Sequence changes in an antibody Fv against BolA

The starting design is an antibody Fv modelled against a helix and neighbouring strand of BolA, a DNA-binding transcriptional regulator from Alphaproteobacteria.

Target: MSRADEIQSKLEAAFEASQIEVRNDSGRHAGHSGDDGSGESHFHVVLRAPEFAGQSRIARHRAVHSALGPELVSAIHALSLDLDT

Starting design: VH: EVQLVESGGGLVQPGGSLRLSCAASGFTFSDFNMNWVRQAPGKGLEWVGEIRLILSIWTTHYAESVKGRFTISRDDSKNSLYLQMNSLKTEDTAVYYCARDFDNHEDSDDPTYKEAPWGQGTTVTVSS VL: DIVMTQTPLSLSVTPGQPASISCKSSQSGVWSDFSRFLNWVLQKPGQSPQRLIYEASKRDSGVPDRFSGSGSGTDFTLKISRVEAEDVGVYYCMQNLLTTTFGQGTKLEIK

Predicted structure:
């Protein structure tokens, strides 16, 4: 199972999302600091979920990190998030 | 005025139990996550745990050193935060602080939402 | 768990001189947003802790502008441009991404 598939699965389990997009950006960062050469180190996530209503930007980031869990988060060098309702 | 006041500290034998309380006033308690932080004599700050709203559910998280022995709860109708400490050890000896969450609520019009208050602490001594 | 490592652990500074404290995070996985969870806390002698800086660089209300925070990724710095006697205490960096962890603390004293 790829890291992108893991991210997708954990977000589907935690949110009643209308949109989940997980993009592997590792190719754009090959050879840069933080690249481990796996092709699985840099991700961008678009998530649209009603659970974000009334949540600050920080609270939304924490909810996503909580859903992914510390093991998966530690395996990712860079994670950018586009979070909204 | 935003205020947090801890109480319930005292002397207890190893293996004993103690319940700490934190009374909140001057703000809408239900809008905020809450933390317990402790400081052993002559040592640095150590986070004990939090109670945090995640996806509309009050969720608790704990430091590994206390997981399974300590329980955080809150009662919004009483503006109170609690720490139930069971199976106490001598290394649990510390001043215990309650603290409002560390987020800045910049979107609020209420200036009290932008403060990061801590209580004065209550002392727990675990000794034979 | 994210480990926060401070250097130095102790500073002795002549009043009016600058001070600088480094904080390094063991976390490498969330570079673009980790600074949002990086805070600096001061505990003056005999007092409860107080937050100085949130989101790595934003000063809390009432904190003098001689305090500044900077950094990104895993490396963060607190600077005091001119140390005053009232700045004595222990400074902690702290992250609160998933759980909360404090650095070991840096004790600031006046020479």

All structures and binding effects here are computed, not measured. Numbering runs sequentially along each chain.

Heavy Ile54 and Leu55 cover a patch around target Ala63, while heavy Arg52 and Asp103 meet target Arg62. Light Phe37 lies against target Ile58, His61 and Arg62, light Leu97 and Leu98 cover target His65, and light CDR1 reaches the strand. Each mutant is built on and compared with the reference, the best design so far.

1. Light V30Y/F37Y is predicted to bind worse. In the reference, light Val30 grazes target Leu79 and light Phe37 sits against the helix. The mutant cannot be placed reliably, so neither tyrosine can be singled out.

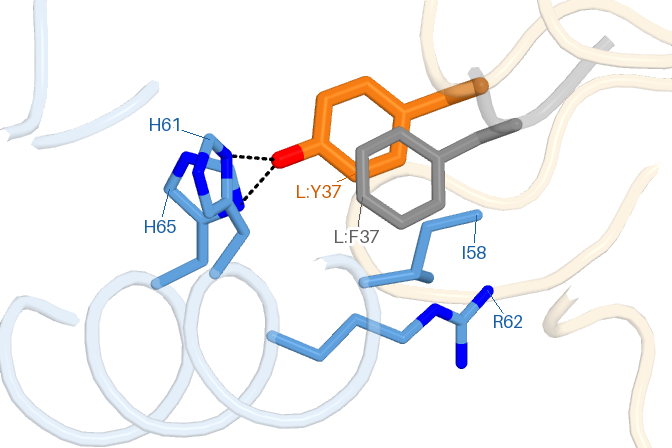
Light F37Y near target Ile58, His61, Arg62 and His65, with the old side chain gray, the new one orange and target residues blue. Here and below, any dashes link polar atoms that lie close in one sampled model; the text goes by what most predictions agree on, which may be fewer bonds.

2. Heavy R52E with light E55W is predicted to weaken binding. Heavy Arg52 touches target Arg62 despite their like charges, and light Glu55 brushes target Ile58. Reversing the arginine's charge looks attractive, but the pair yields no dependable structure to explain the result.

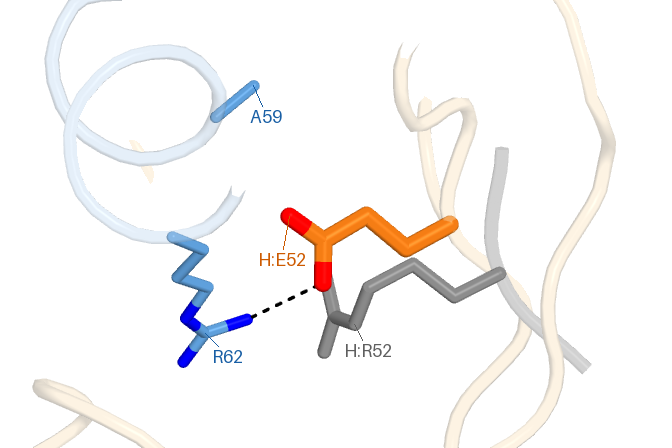
Heavy R52E beside target Ala59 and Arg62.

3. Heavy D103S with light W31D is predicted to bind far better and becomes the reference. Where light Trp31 rested on target Ala78, the aspartate hydrogen-bonds to target His61 and His65. Heavy 103 gives up its salt bridge to target Arg62, but heavy Asp101 takes over. A compact carboxylate plausibly suits the two histidines, although the replacements are not tested separately.

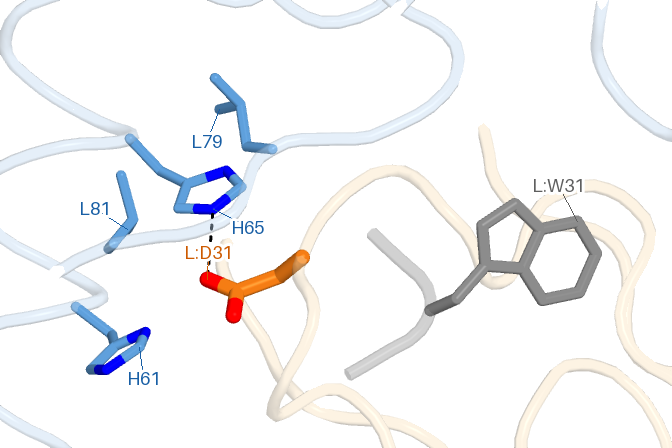
Light W31D among target His61, His65, Leu79 and Leu81.

4. For heavy R52W with light D31I, the predicted effect is negative. The tryptophan removes a like-charge pairing and contacts target Ile58, Ala59 and Arg62, but isoleucine cannot hydrogen-bond to the target histidines. The Fv shifts and loses the heavy Asp101 salt bridge. New bridges from heavy Glu50 and light Glu55 apparently do not compensate.

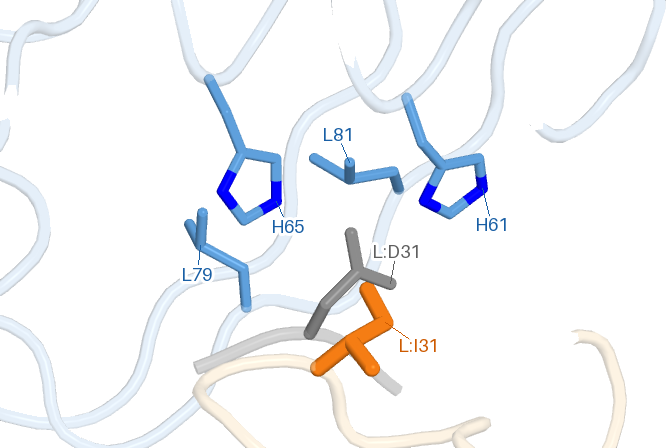
Light D31I with target His61, His65, Leu79 and Leu81.

5. Heavy N33R with light R36K is predicted to be very harmful. Heavy Asn33 lies just within reach of target Arg62, and light Arg36 leans on target Arg57. Another positive charge near target Arg62 could be repulsive, but that remains a guess without a trustworthy model of the mutant.

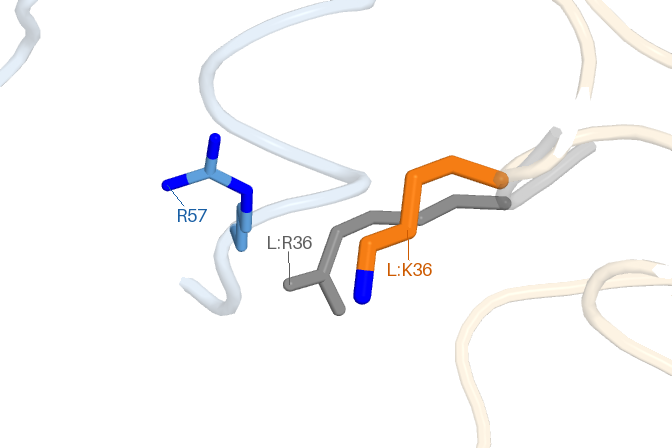
Light R36K beside target Arg57.

6. Heavy N104E/E106S is predicted to be harmless but no improvement, so the reference stays. Heavy 104 makes firmer contact with target Ala59, while heavy 106 loses a faint touch on target Ser56. Both original side chains seem peripheral.

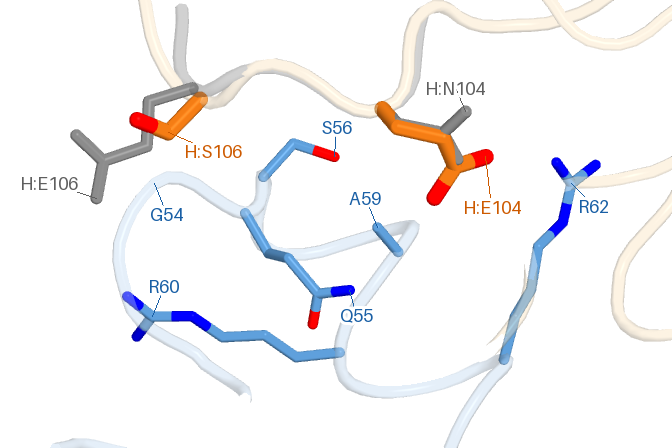
Heavy N104E/E106S near target Ser56, Ala59 and Arg60.

7. Light G29F/E55D is predicted to bind worse. Light Gly29 makes backbone hydrogen bonds with target Ala78 and Leu79, whereas phenylalanine presses against target His65 and Leu79. The shorter light Asp55 no longer reaches target Ile58. The Fv moves, perhaps to accommodate the ring, breaking the heavy Asp101 salt bridge and the bond from light Asp31 to target His61.

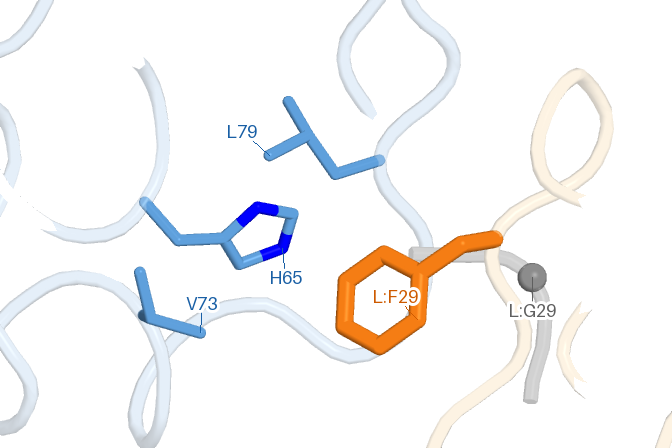
Light G29F with target His65, Val73 and Leu79.

8. Heavy L55F with light F37L is predicted to weaken binding sharply. Heavy 55 keeps the same partners, target Phe15, Glu51 and Ala63. Light Leu37, however, reaches only target Ile58, losing His61 and Arg62. The binder shifts, and the same two polar links break as in mutant 7. Reduced coverage of the helix is a plausible cause.

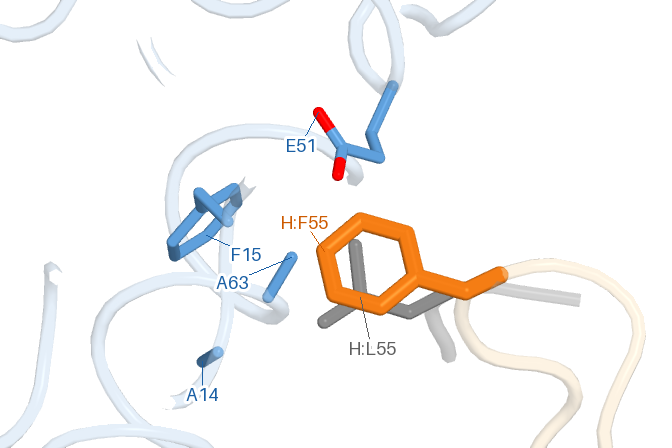
Heavy L55F against target Ala14, Phe15, Glu51 and Ala63.

9. The predicted effect of heavy D101W/N104M is strongly negative. Heavy Asn104 only skims target Ser56 and Ala59, whereas heavy Asp101 pairs with target Arg62. No reliable complex emerges, but exchanging that acid for a bulky neutral ring is the likelier problem.

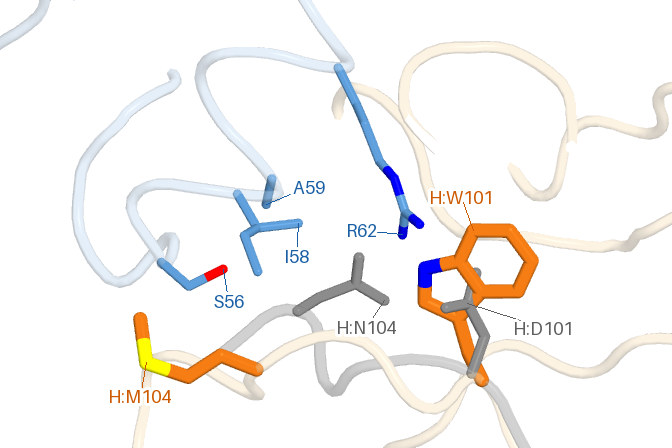
Heavy D101W/N104M near target Ser56, Ile58, Ala59 and Arg62.

10. Heavy S103A with light Q27N/K58N is predicted to be helpful, and all three replacements carry forward. Heavy Ser103 had no lasting contact, while the alanine's backbone hydrogen-bonds to target Ser56. Light 27 loses marginal contact with target Val73 and Ser74, and light 58 has no stable partner either way. The new bond may contribute, though nothing isolates it.

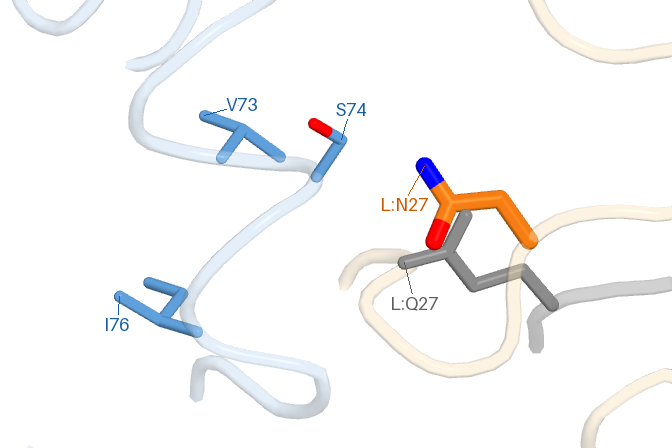
Light Q27N near target Val73, Ser74 and Ile76.

11. Heavy F102V with light D31F/L97F is predicted to bind much worse. Heavy 102 still meets target Ile58, and light Phe97 keeps the leucine's contacts while adding target His61. Light Phe31 touches target His65 but forfeits both histidine hydrogen bonds, and light Ser32 loses its backbone bond to target Leu79. Nonpolar contact seems a poor substitute for this network.

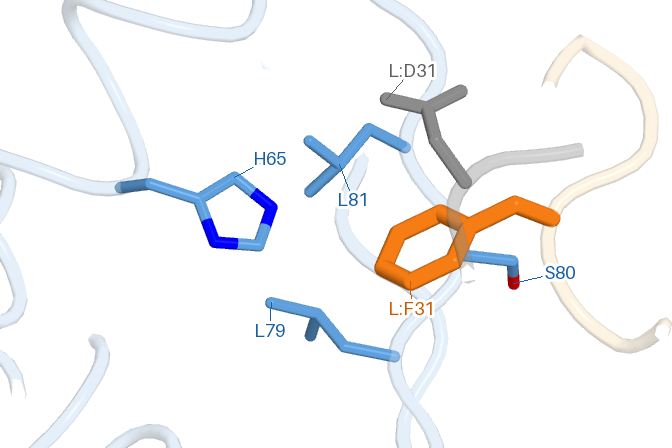
Light D31F with target His65, Leu79, Ser80 and Leu81.

12. Heavy D101Q with light S28Q/F37W is predicted to be very harmful. Light Gln28 turns a faint touch on target His77 into closer contact and a backbone bond, and light Trp37 keeps the phenylalanine's partners. Neutral heavy Gln101, though, lets go of target Arg62, and the Fv repositions. The lost salt bridge may outweigh the additions.

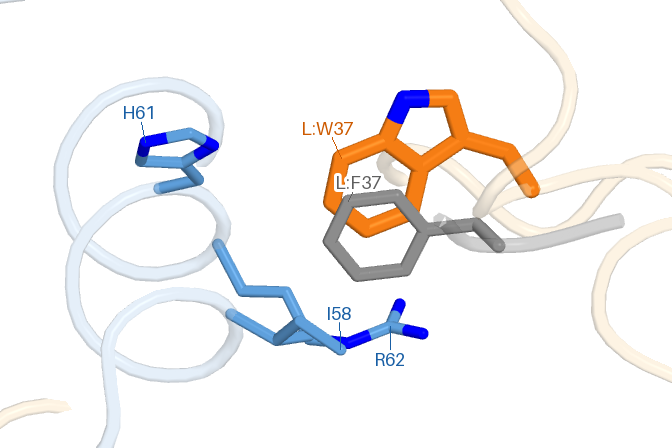
Light F37W against target Ile58, His61 and Arg62.

13. Heavy F102R with light N27Q is predicted to strengthen binding and becomes the reference. The arginine lies against target Ile58 as the phenylalanine did, presumably using its aliphatic stem. Light 27 returns to glutamine without a stable contact, and heavy Asn104 loses a backbone bond to target Ser56. These contacts do not explain the gain.

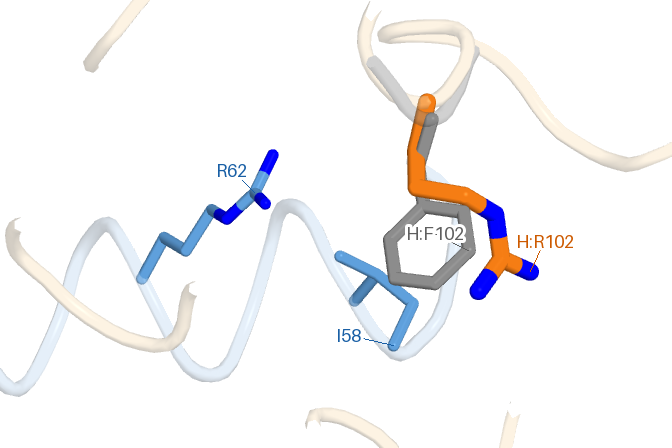
Heavy F102R beside target Ile58 and Arg62.

14. For heavy I54E/E106Q, the predicted effect is strongly negative. Heavy 106 keeps its backbone bond with target Gly54. Heavy 54 trades packing against target Ala63 and Ser66 for a hydrogen bond to that serine, and heavy Leu55 also leaves target Ala63. A charge probably fits poorly on this largely nonpolar patch.

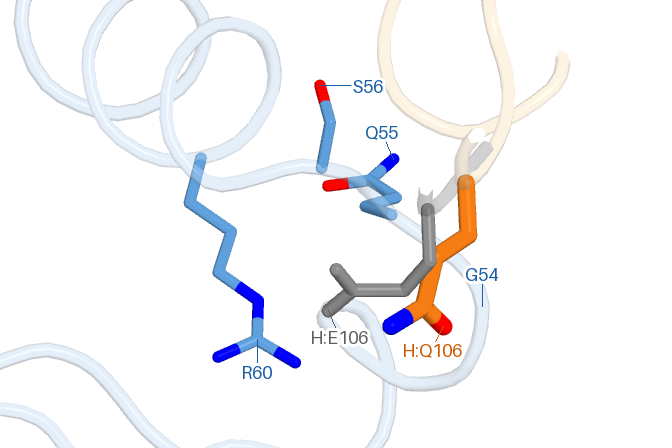
Heavy E106Q near target Gly54, Gln55, Ser56 and Arg60.

15. Light D31Q/E55V is predicted to weaken binding greatly. Glutamine still hydrogen-bonds to both target histidines, but light Ser32 loses its hold on target Leu79 and Ser80. Light Val55 drops a slight contact with target Ile58. Aspartate's charge or shorter reach may matter beyond hydrogen bonding, although the valine could share the blame.

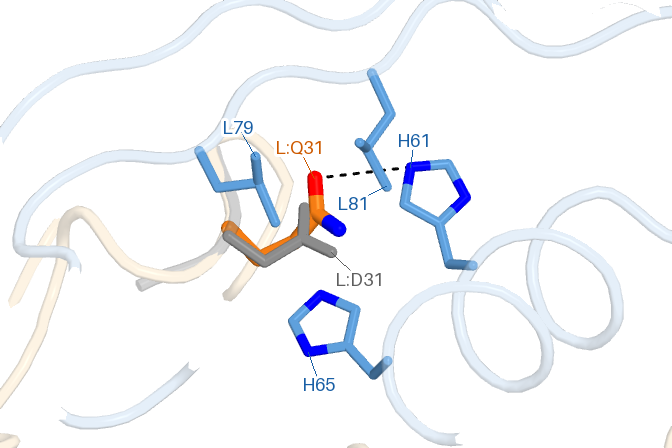
Light D31Q among target His61, His65, Leu79 and Leu81.

16. Heavy D101M with light L97D is predicted to bind far worse. Methionine cannot keep the salt bridge to target Arg62, and aspartate puts a charge where leucine covered target His65. Either could hurt, but the mutant's placement is too uncertain to tell.

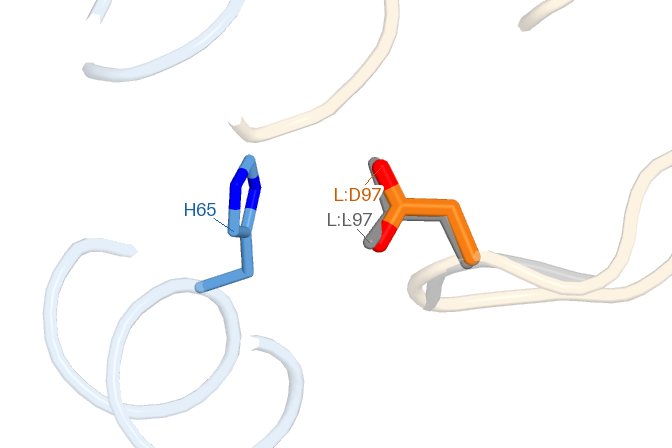
Light L97D beside target His65.

The best design overall is mutant 13: VH: EVQLVESGGGLVQPGGSLRLSCAASGFTFSDFNMNWVRQAPGKGLEWVGEIRLILSIWTTHYAESVKGRFTISRDDSKNSLYLQMNSLKTEDTAVYYCARDRANHEDSDDPTYKEAPWGQGTTVTVSS VL: DIVMTQTPLSLSVTPGQPASISCKSSQSGVDSDFSRFLNWVLQKPGQSPQRLIYEASNRDSGVPDRFSGSGSGTDFTLKISRVEAEDVGVYYCMQNLLTTTFGQGTKLEIK

It differs from the start by heavy F102R/D103A and light W31D/K58N. It is predicted to bind far better, and its interface is modelled with confidence.

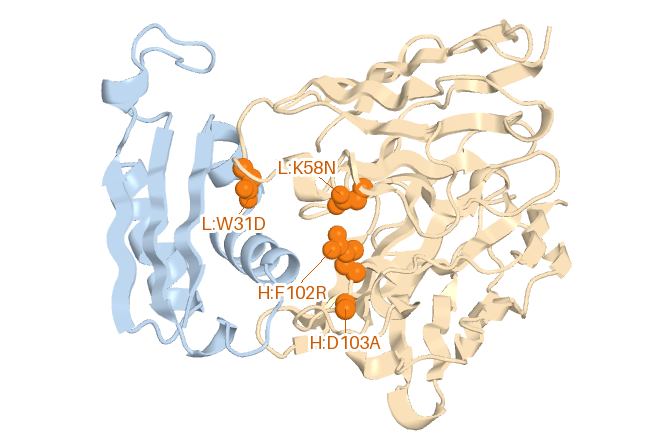
The final complex, with the target pale blue, the binder pale orange and side chains that differ from the start as orange spheres.

The predictions favor a binder that offers this helix two short acids: heavy Asp101 for target Arg62, and light Asp31 for target His61 and His65. Around them, they favor nonpolar side chains at heavy 54 and 55 over target Ala63, phenylalanine at light 37 against target Ile58 and His61, and leucine at light 97 against target His65. The best model also pairs light Asp33 with target Arg57, bonds the light CDR1 backbone to target Leu79, and has arginine at heavy 102 beside a small neutral residue at heavy 103.

Since every mutant combines replacements, these preferences are inferences. On that basis, the predictions argue against removing either key aspartate, charging heavy 54 or light 97, and adding bulky rings at light 29 to 31.